We began with a 64-residue minibinder whose three helices lay against the strands and loops of its target, a peptidase inhibitor family I36 protein from Streptomyces.

The target: MAANIVDLGHGDSVRLVVPGEKYVRDLATTRGPVTSSTAAHVCPTGDFCAYTAVNYGGREQRMGPCGKHPLDGSGWSGAGSWYNNQTQSWMVATMWGKNGEFVYRDNGPGSHDTHGNWAKVWSITNC

The starting design: NERRERRFSQALFELLLEATSKRESERVVEAFAARHGLSVKEVVRRFLSFNRRHTGELFGGPNR

The two are predicted to dock like this:
């Protein structure tokens, strides 16, 4: 497990931003801050990834196994981003509110939003 | 018929929400396709087409 990745159990993990940096990176393979976002390079194949800042910036929560994944920690109160990098074409991700109300559902793998809004979202069912 | 497409897509979506692994979700789609006499490709095409038309609206919220 890389030093900036926290395992949440149940197949989820969080990749932390190095303090002072805008974008997550793989600490083992990068030598300094990433200066631009390329979501296809950072969200692992097979995961749905949610980001606390726009354009795939901020903290990354990776959601692998099918199920309902609560958004972990703080930072989910405003603008953010997400990328559906799952492999099976039917795997639409559904975003739920605090009381389980529907907020949004994407169009499956390849879907993304560089300027999403987390204000009403508490959890995501990735499959 | 949009009402028919809603029932079709909602039925599949509700089954998919219960899947606890990617393998199980595949079995759900395959069984659904077989039950309807359709290919998996056609099931997925209809499902995603309905989903795109209704982005922001949902069939089958969490309190079913």

Every structure here, like the effect of every substitution, came from computation rather than measurement.

The binder gathered Leu16, Glu26, Val29 and Val44 around the target's Trp90, to which its Ser25 made a hydrogen bond. Its Phe13 and Leu17 rested on target strands, its Phe47 met the target's Val92, and its Lys22 reached the backbone of the target's Gly46 and Gly64. On helix 3, Asn51 hydrogen-bonded to the target stretch from Arg105 to Asn107. Each mutant was made from the best design so far, which I'll call the parent.

## Mutant 1

For S25A+N51D, the affinity prediction was a steep decline from the parent. Alanine removed the hydroxyl that had bonded to the target's Trp90. Aspartate replaced an amide that had bonded to the target's Arg105, Asn107 and Asp106 backbone with a charged group that ordinarily cannot donate a hydrogen bond. Either loss could have mattered, but the mutant could not be placed reliably on the target.

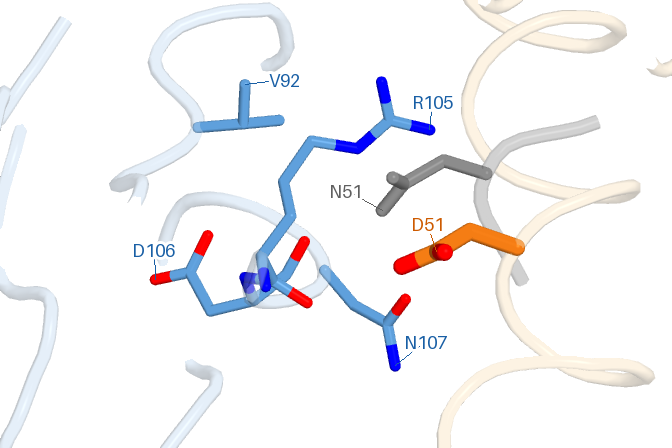
N51D beside target Val92, Arg105, Asp106 and Asn107, with the old side chain in gray, the new one in orange and target residues in blue. In every panel, a dashed line is a polar contact in that particular model; the text counts only contacts that most of the models share.

## Mutant 2

The binder bearing A19N was predicted to stick less well than the parent. Whether alanine or asparagine, this loop residue only grazed the target's Cys66, and the binder's Lys22 even gained packing against target Cys127. The contacts did not explain the decline.

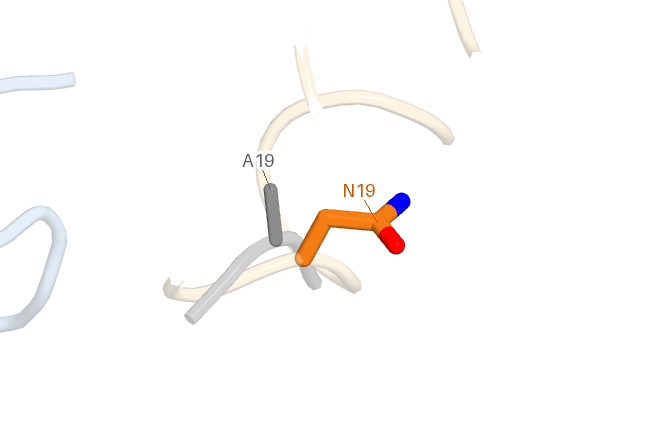
A19N, with no target residue near enough to be drawn.

## Mutant 3

Next came R64Y, and the predicted call was enhanced binding. At the binder's C-terminus, arginine had found no steady partner. Tyrosine lay against the target's Gly116, while the binder's Phe59 gained contact with target Tyr104. Glycine leaves the backbone exposed, which may have suited a flat ring. This mutant became the parent.

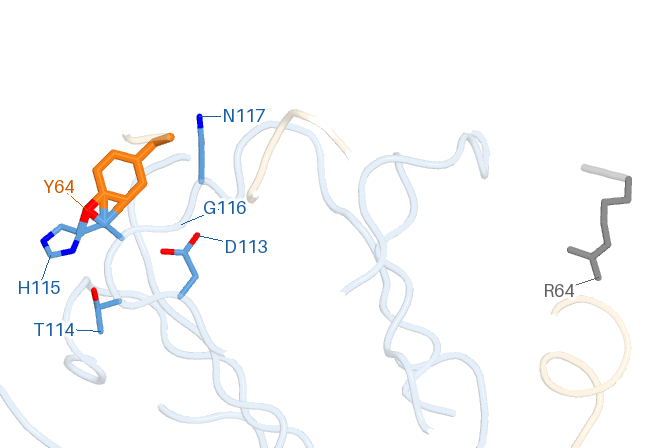
R64Y near target Asp113 through Asn117, with the old binder laid onto the new pose.

## Mutant 4

Relative to the parent, T55P weakened the modelled association. Thr55, in helix 3, had leaned on the target's Tyr104. Proline kept no lasting contact, and the binder's Phe59 lost Tyr104 too. Lacking a backbone amide hydrogen, proline may have distorted the end of the helix and shifted the loop beyond it.

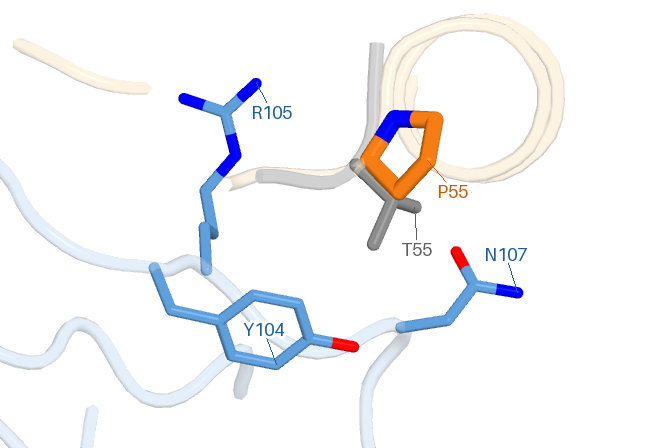
T55P beside target Tyr104, Arg105 and Asn107.

## Mutant 5

Under Y64Q, the computed affinity moved downward. The terminal tyrosine's packing against the target's Gly116 disappeared, and glutamine settled nowhere else. As with the original arginine, a flexible polar side chain seemed less suitable here than the ring.

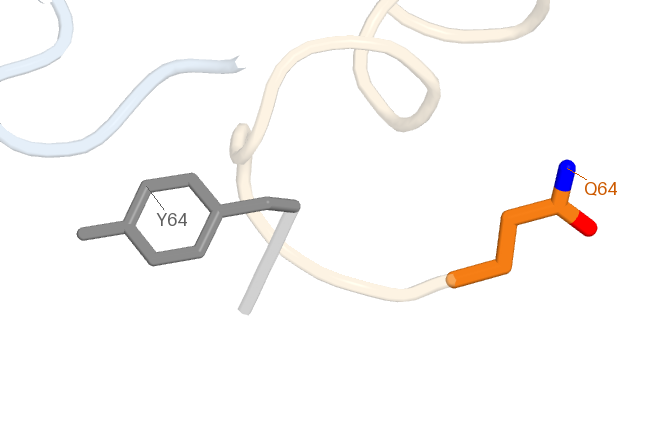
Y64Q, with the old binder laid onto the new pose and no target residue close enough to draw.

## Mutant 6

The affinity forecast for L17I+S21K+L58N was a large drop from the parent. Leu17, in helix 1, had rested against the target's Trp96 and Thr125, while the binder's Ser21 and Leu58 had only brushed target Cys66 and Val103, respectively. No trustworthy pose emerged. Isoleucine branches nearer the backbone and might have fitted poorly, but its effect could not be separated from the others.

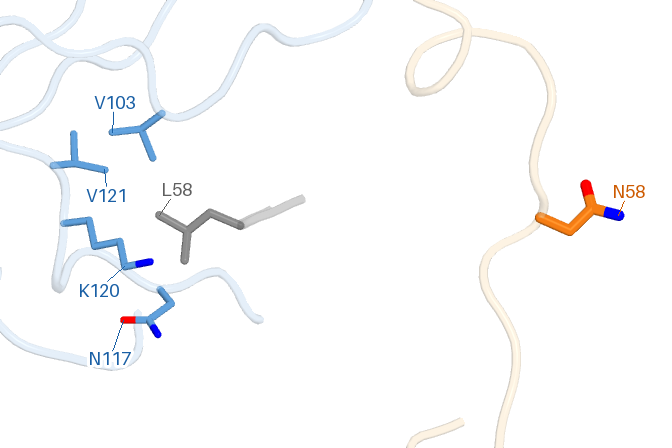
L58N near target Val103, Asn117, Lys120 and Val121, with the mutant overlaid on the parent's pose.

## Mutant 7

With E26M+F59L+Y64R, the binder was expected to hold the target less tightly than the parent did. Methionine in helix 2 kept glutamate's packing against target Trp90, but the smaller leucine in the binder's tail scarcely reached target Tyr104. Arginine traded the contact with target Gly116 for a hydrogen bond to the neighboring His115 backbone. That bond apparently did not make up for the lost aromatic packing.

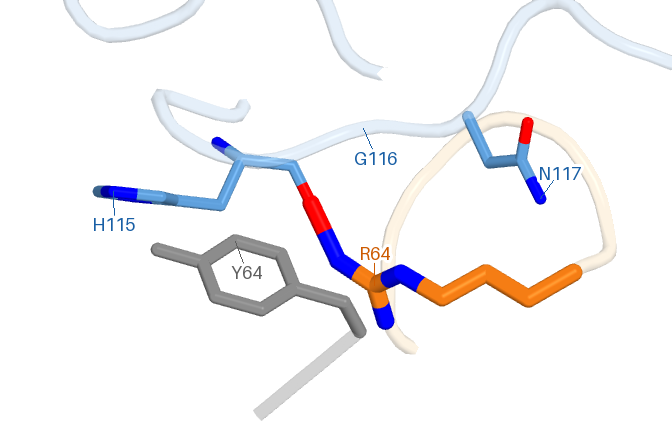
Y64R near target His115, Gly116 and Asn117, with the old binder laid onto the new pose.

## Mutant 8

We then looked at T20E+Y64R, where the prediction was reduced binding. Binder loop position 20 skimmed the target's Cys66 both before and after. Arginine again gave up target Gly116, this time forming a salt bridge with Asp113. The result fitted a preference for tyrosine despite that attractive charge pair, although T20E may have contributed.

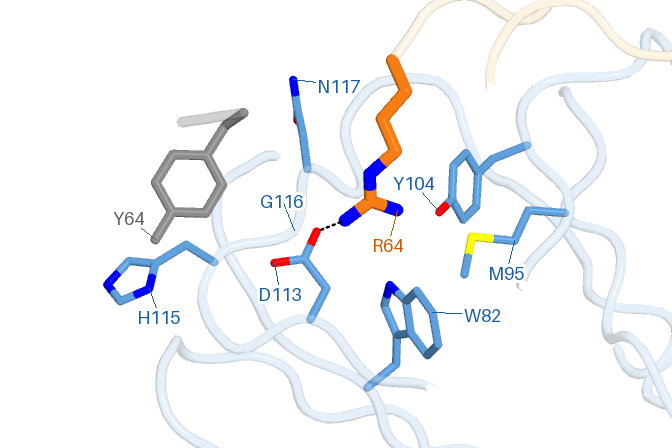
Y64R with target residues including Trp82, Tyr104, Asp113 and Gly116, the old binder laid onto the new pose.

## Mutant 9

Compared with the parent, T20N+E26L+V44H greatly weakened the predicted association. Val44, in helix 3, had sat against the target's Ser89 and Trp90. Histidine instead met Gln88 and Ser89, hydrogen-bonding to the latter. The binder's Leu26 retained target Trp90, its Asn20 lost a faint contact with target Cys66, and the overall pose changed. Perhaps the bulkier histidine displaced the binder, but it was not tested alone.

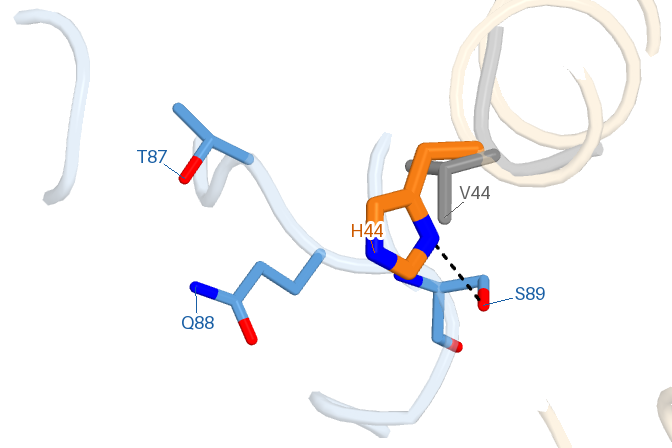
V44H beside target Thr87, Gln88 and Ser89, with the old binder laid onto the new pose.

## Mutant 10

Under L17F+N51Y+Y64W, the expected affinity fell sharply. Each substitution enlarged a contacting binder residue: Leu17 at target Trp96 and Thr125, Asn51 at target Arg105 through Asn107, and Tyr64 at target Gly116. Crowding or the loss of asparagine's hydrogen bonds could have been responsible, though there was no dependable pose to inspect.

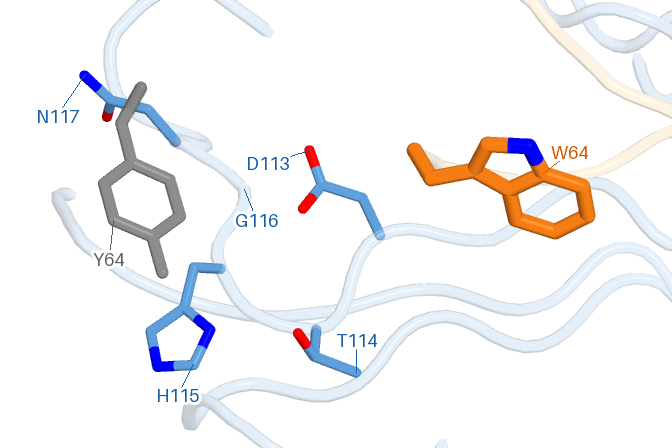
Y64W near target Asp113 through Asn117, with the mutant overlaid on the parent's pose.

## Mutant 11

For F47L+R52S, the computed verdict was a major loss of affinity against the parent. Both positions lay in helix 3, where Phe47 had pressed against the target's Val92 and Arg52 had lightly touched its Asn107. The mutant's placement was uncertain. Losing the ring's hydrophobic surface was a plausible cause, though serine could also have destabilized the helix.

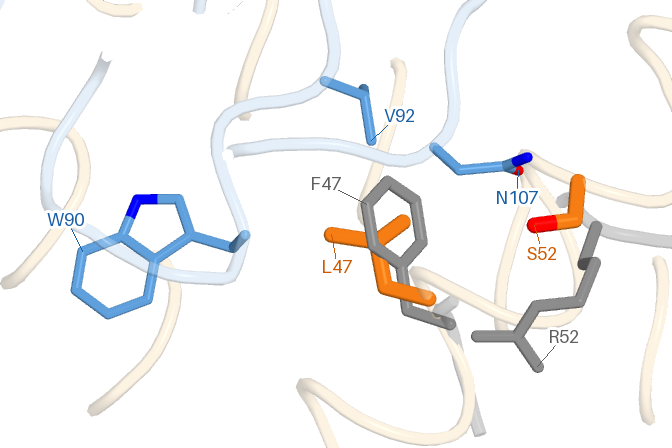
F47L+R52S near target Trp90, Val92 and Asn107, with the mutant overlaid on the parent's pose.

## Mutant 12

The binder carrying V44A+G56N was predicted to stick better than the parent. In helix 3, alanine only grazed the target's Ser89 and Trp90, where valine had packed, and position 56 had no steady contact either way. Elsewhere, the binder's Phe47 gained target Trp90 and its Lys22 gained target Cys66 and Cys127, though its Phe59 lost target Tyr104.

A smaller residue 44 may have let the binder settle closer, or replacing glycine may have steadied the backbone. Both substitutions were carried forward.

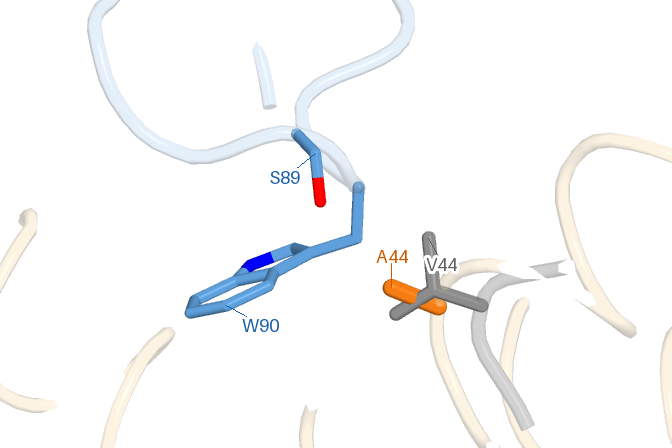
V44A beside target Ser89 and Trp90.

## Mutant 13

Then came A19L+E26D, and the predicted call was much poorer binding. The binder's Ala19 had sat at the edge of target Cys66 and Gly67, and its Glu26 had lain against target Trp90. With no credible pose, I could only infer that leucine crowded the loop or that the shorter aspartate offered the tryptophan too little surface.

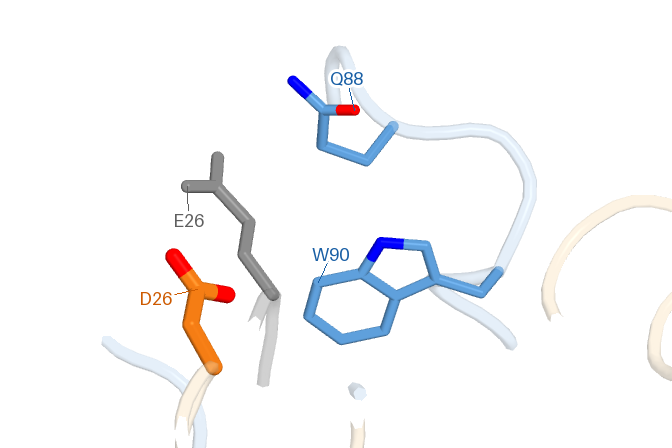
E26D beside target Gln88 and Trp90.

## Mutant 14

Relative to the parent, L16F+N51D+R52F severely weakened the modelled association. Leu16, in helix 1, had contacted the target's Trp90. The binder's Asn51 had bonded to target Arg105 through Asn107, and in this parent its Arg52 also bonded to the Asn107 backbone. No clear binding arrangement remained. N51D had again accompanied a large loss, but the added rings could also have disrupted either patch.

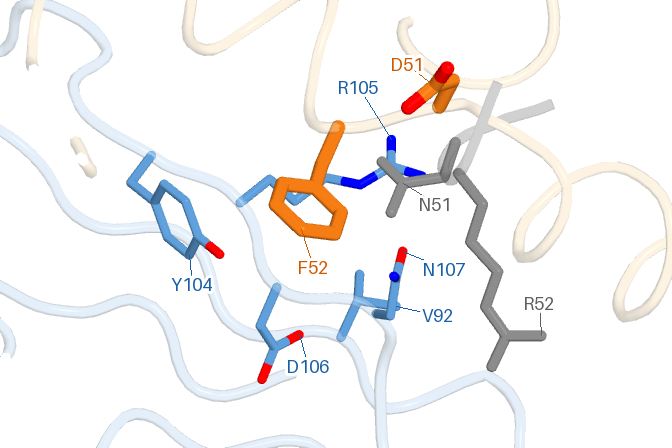
N51D+R52F near target Val92 and Tyr104 through Asn107.

## Mutant 15

Under F13W+L48M+G61S, the predicted affinity moved upward. In helix 1, tryptophan kept phenylalanine's packing against the target's Thr94 and Arg105, extended it to Trp96 and Phe102, and hydrogen-bonded to Thr94. In helix 3, leucine had contacted only target Ser89, whereas methionine also reached Trp90, Val92 and Asn107. The binder's Glu26 gained a hydrogen bond to target Gln88.

Meanwhile the binder's tail loosened. Position 61 lost its slight touch on target Tyr104, and Tyr64 lost the contacts it had by then made with target Trp82, Met95 and Tyr104. The broad indole, with its hydrogen-bond donor, and the flexible methionine plausibly outweighed those losses, though neither was tested alone. This mutant became the parent.

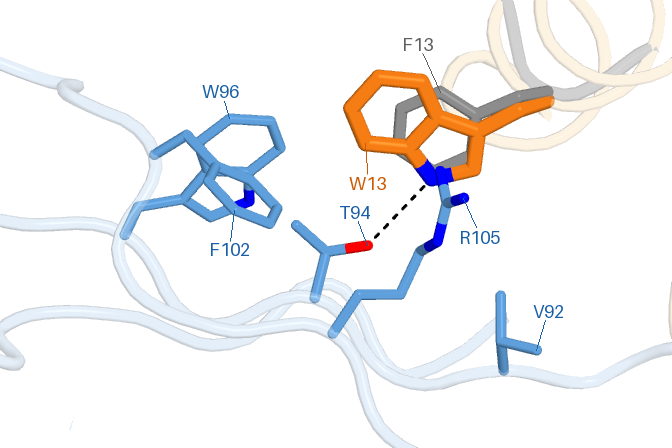
F13W among target Val92, Thr94, Trp96, Phe102 and Arg105.

## Mutant 16

The affinity prediction for N51E+N63T was a steep fall from the parent. The binder's Asn63 had merely skirted target Asp113 and His115 through Asn117, whereas its Asn51 had kept its hydrogen bonds to target Arg105 through Asn107. Suspicion therefore fell on glutamate, which is longer and lacks the amide donor, but the mutant gave no reliable complex to examine.

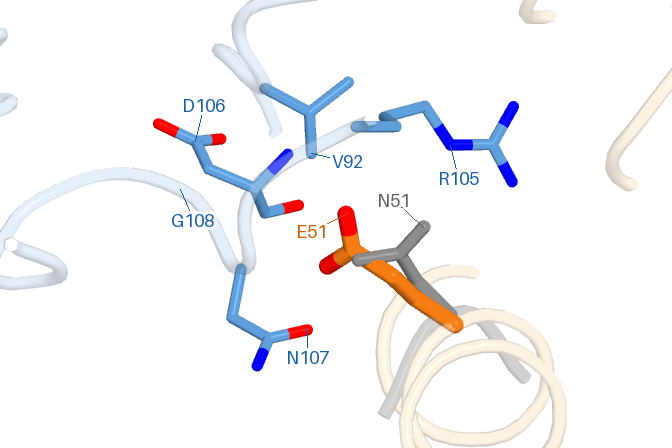
N51E near target Val92 and Arg105 through Gly108, with the mutant overlaid on the parent's pose.

## Mutant 17

The binder bearing A19Y+G60E was expected to stick far less well than the parent. Both small loop residues had made only glancing contacts, Ala19 with target Cys66 and Gly67, and Gly60 with target Phe102 and Val103. The new pose was unresolved. Larger side chains may have lacked room, or the tail may have needed glycine's flexibility.

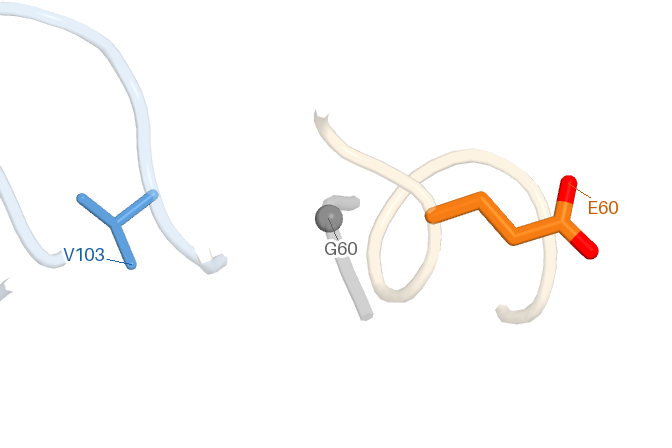
G60E near target Val103, with the mutant overlaid on the parent's pose.

## Mutant 18

We turned to A19I+E26V+R52E, and the computed call was greatly reduced binding. Isoleucine added bulk near the target's Cys66 and Gly67. Valine could not reproduce glutamate's hydrogen bond to target Gln88 and had less reach toward Trp90, while R52E reversed a charge beside target Asn107. The binder found no convincing placement, and any of these changes might have been why.

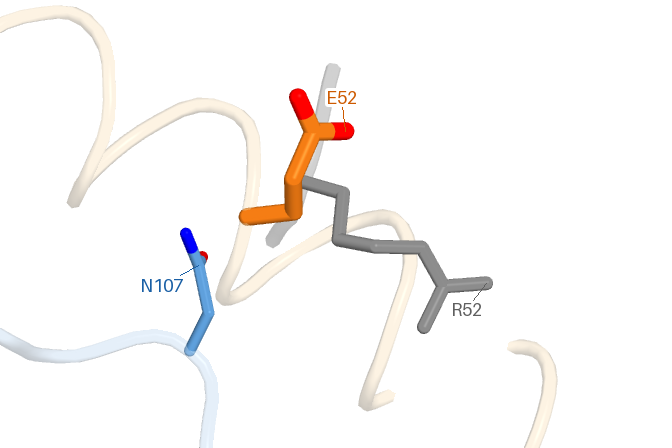
R52E near target Asn107, with the mutant overlaid on the parent's pose.

## Mutant 19

Against the parent, F47A+F59D drastically weakened the predicted association. Alanine removed the helix 3 ring that had covered the target's Trp90 and Val92. Aspartate put a charge where the binder's tail had brushed target Val103 and Tyr104. No firm pose resulted. Lost hydrophobic packing was a reasonable explanation, consistent with the mutant containing F47L, although position 47 was never changed alone.

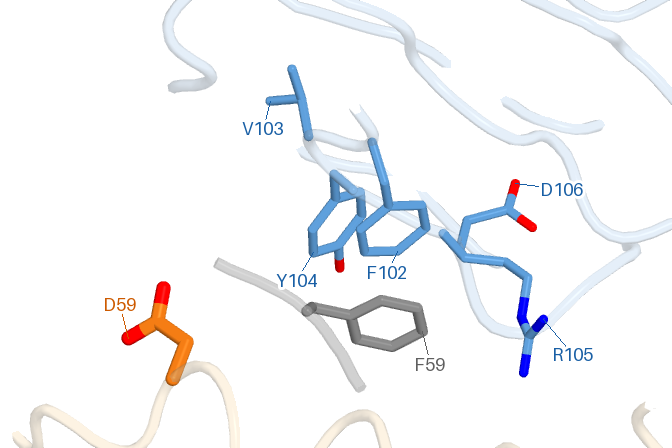
F59D near target Phe102 through Asp106, with the mutant overlaid on the parent's pose.

## What the predictions favored

The best design overall was mutant 15, which carried F13W+V44A+L48M+G56N+G61S+R64Y. It was predicted to bind far better than the start, and its interface was modelled with confidence.

Its sequence: NERRERRFSQALWELLLEATSKRESERVVEAFAARHGLSVKEVARRFMSFNRRHTNELFGSPNY

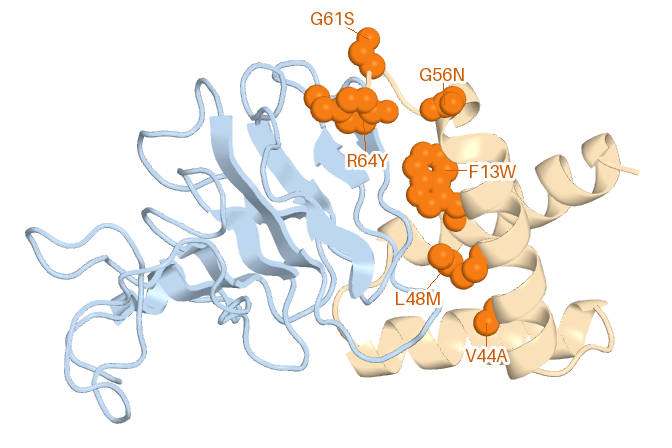
The whole final complex, with the target in pale blue, the binder in pale orange and the side chains that differ from the start as orange spheres.

So what did this target want? The predictions favored enclosing its Trp90 with hydrophobic binder residues: Leu16, Val29, an aromatic Phe47 and a long, flexible Met48. Alongside them, the binder's Ser25 offered that tryptophan a hydroxyl, and its Glu26 was long enough to lie against the ring while bonding to target Gln88. Over the target's strands, the favored design placed a broad Trp13 and an aliphatic Leu17, both reaching target Trp96.

The predictions also favored keeping the binder's polar anchors. Lys22 bonded to target Gln86 and the backbone of Gly46 and Gly64, Thr55 bonded to target Asn107, and the neutral amide of Asn51 engaged target Arg105 through Asn107. At binder position 64, tyrosine outperformed arginine and glutamine, although it was no longer a main contact in the final complex.

The changes to avoid, by these predictions, were proline at binder position 55, anything larger than alanine at 19, acidic or bulky residues at 51, loss of the ring at 47, shorter side chains at 26 and histidine at 44. Most of those warnings came from combined substitutions, so they are less certain than the lessons from single ones.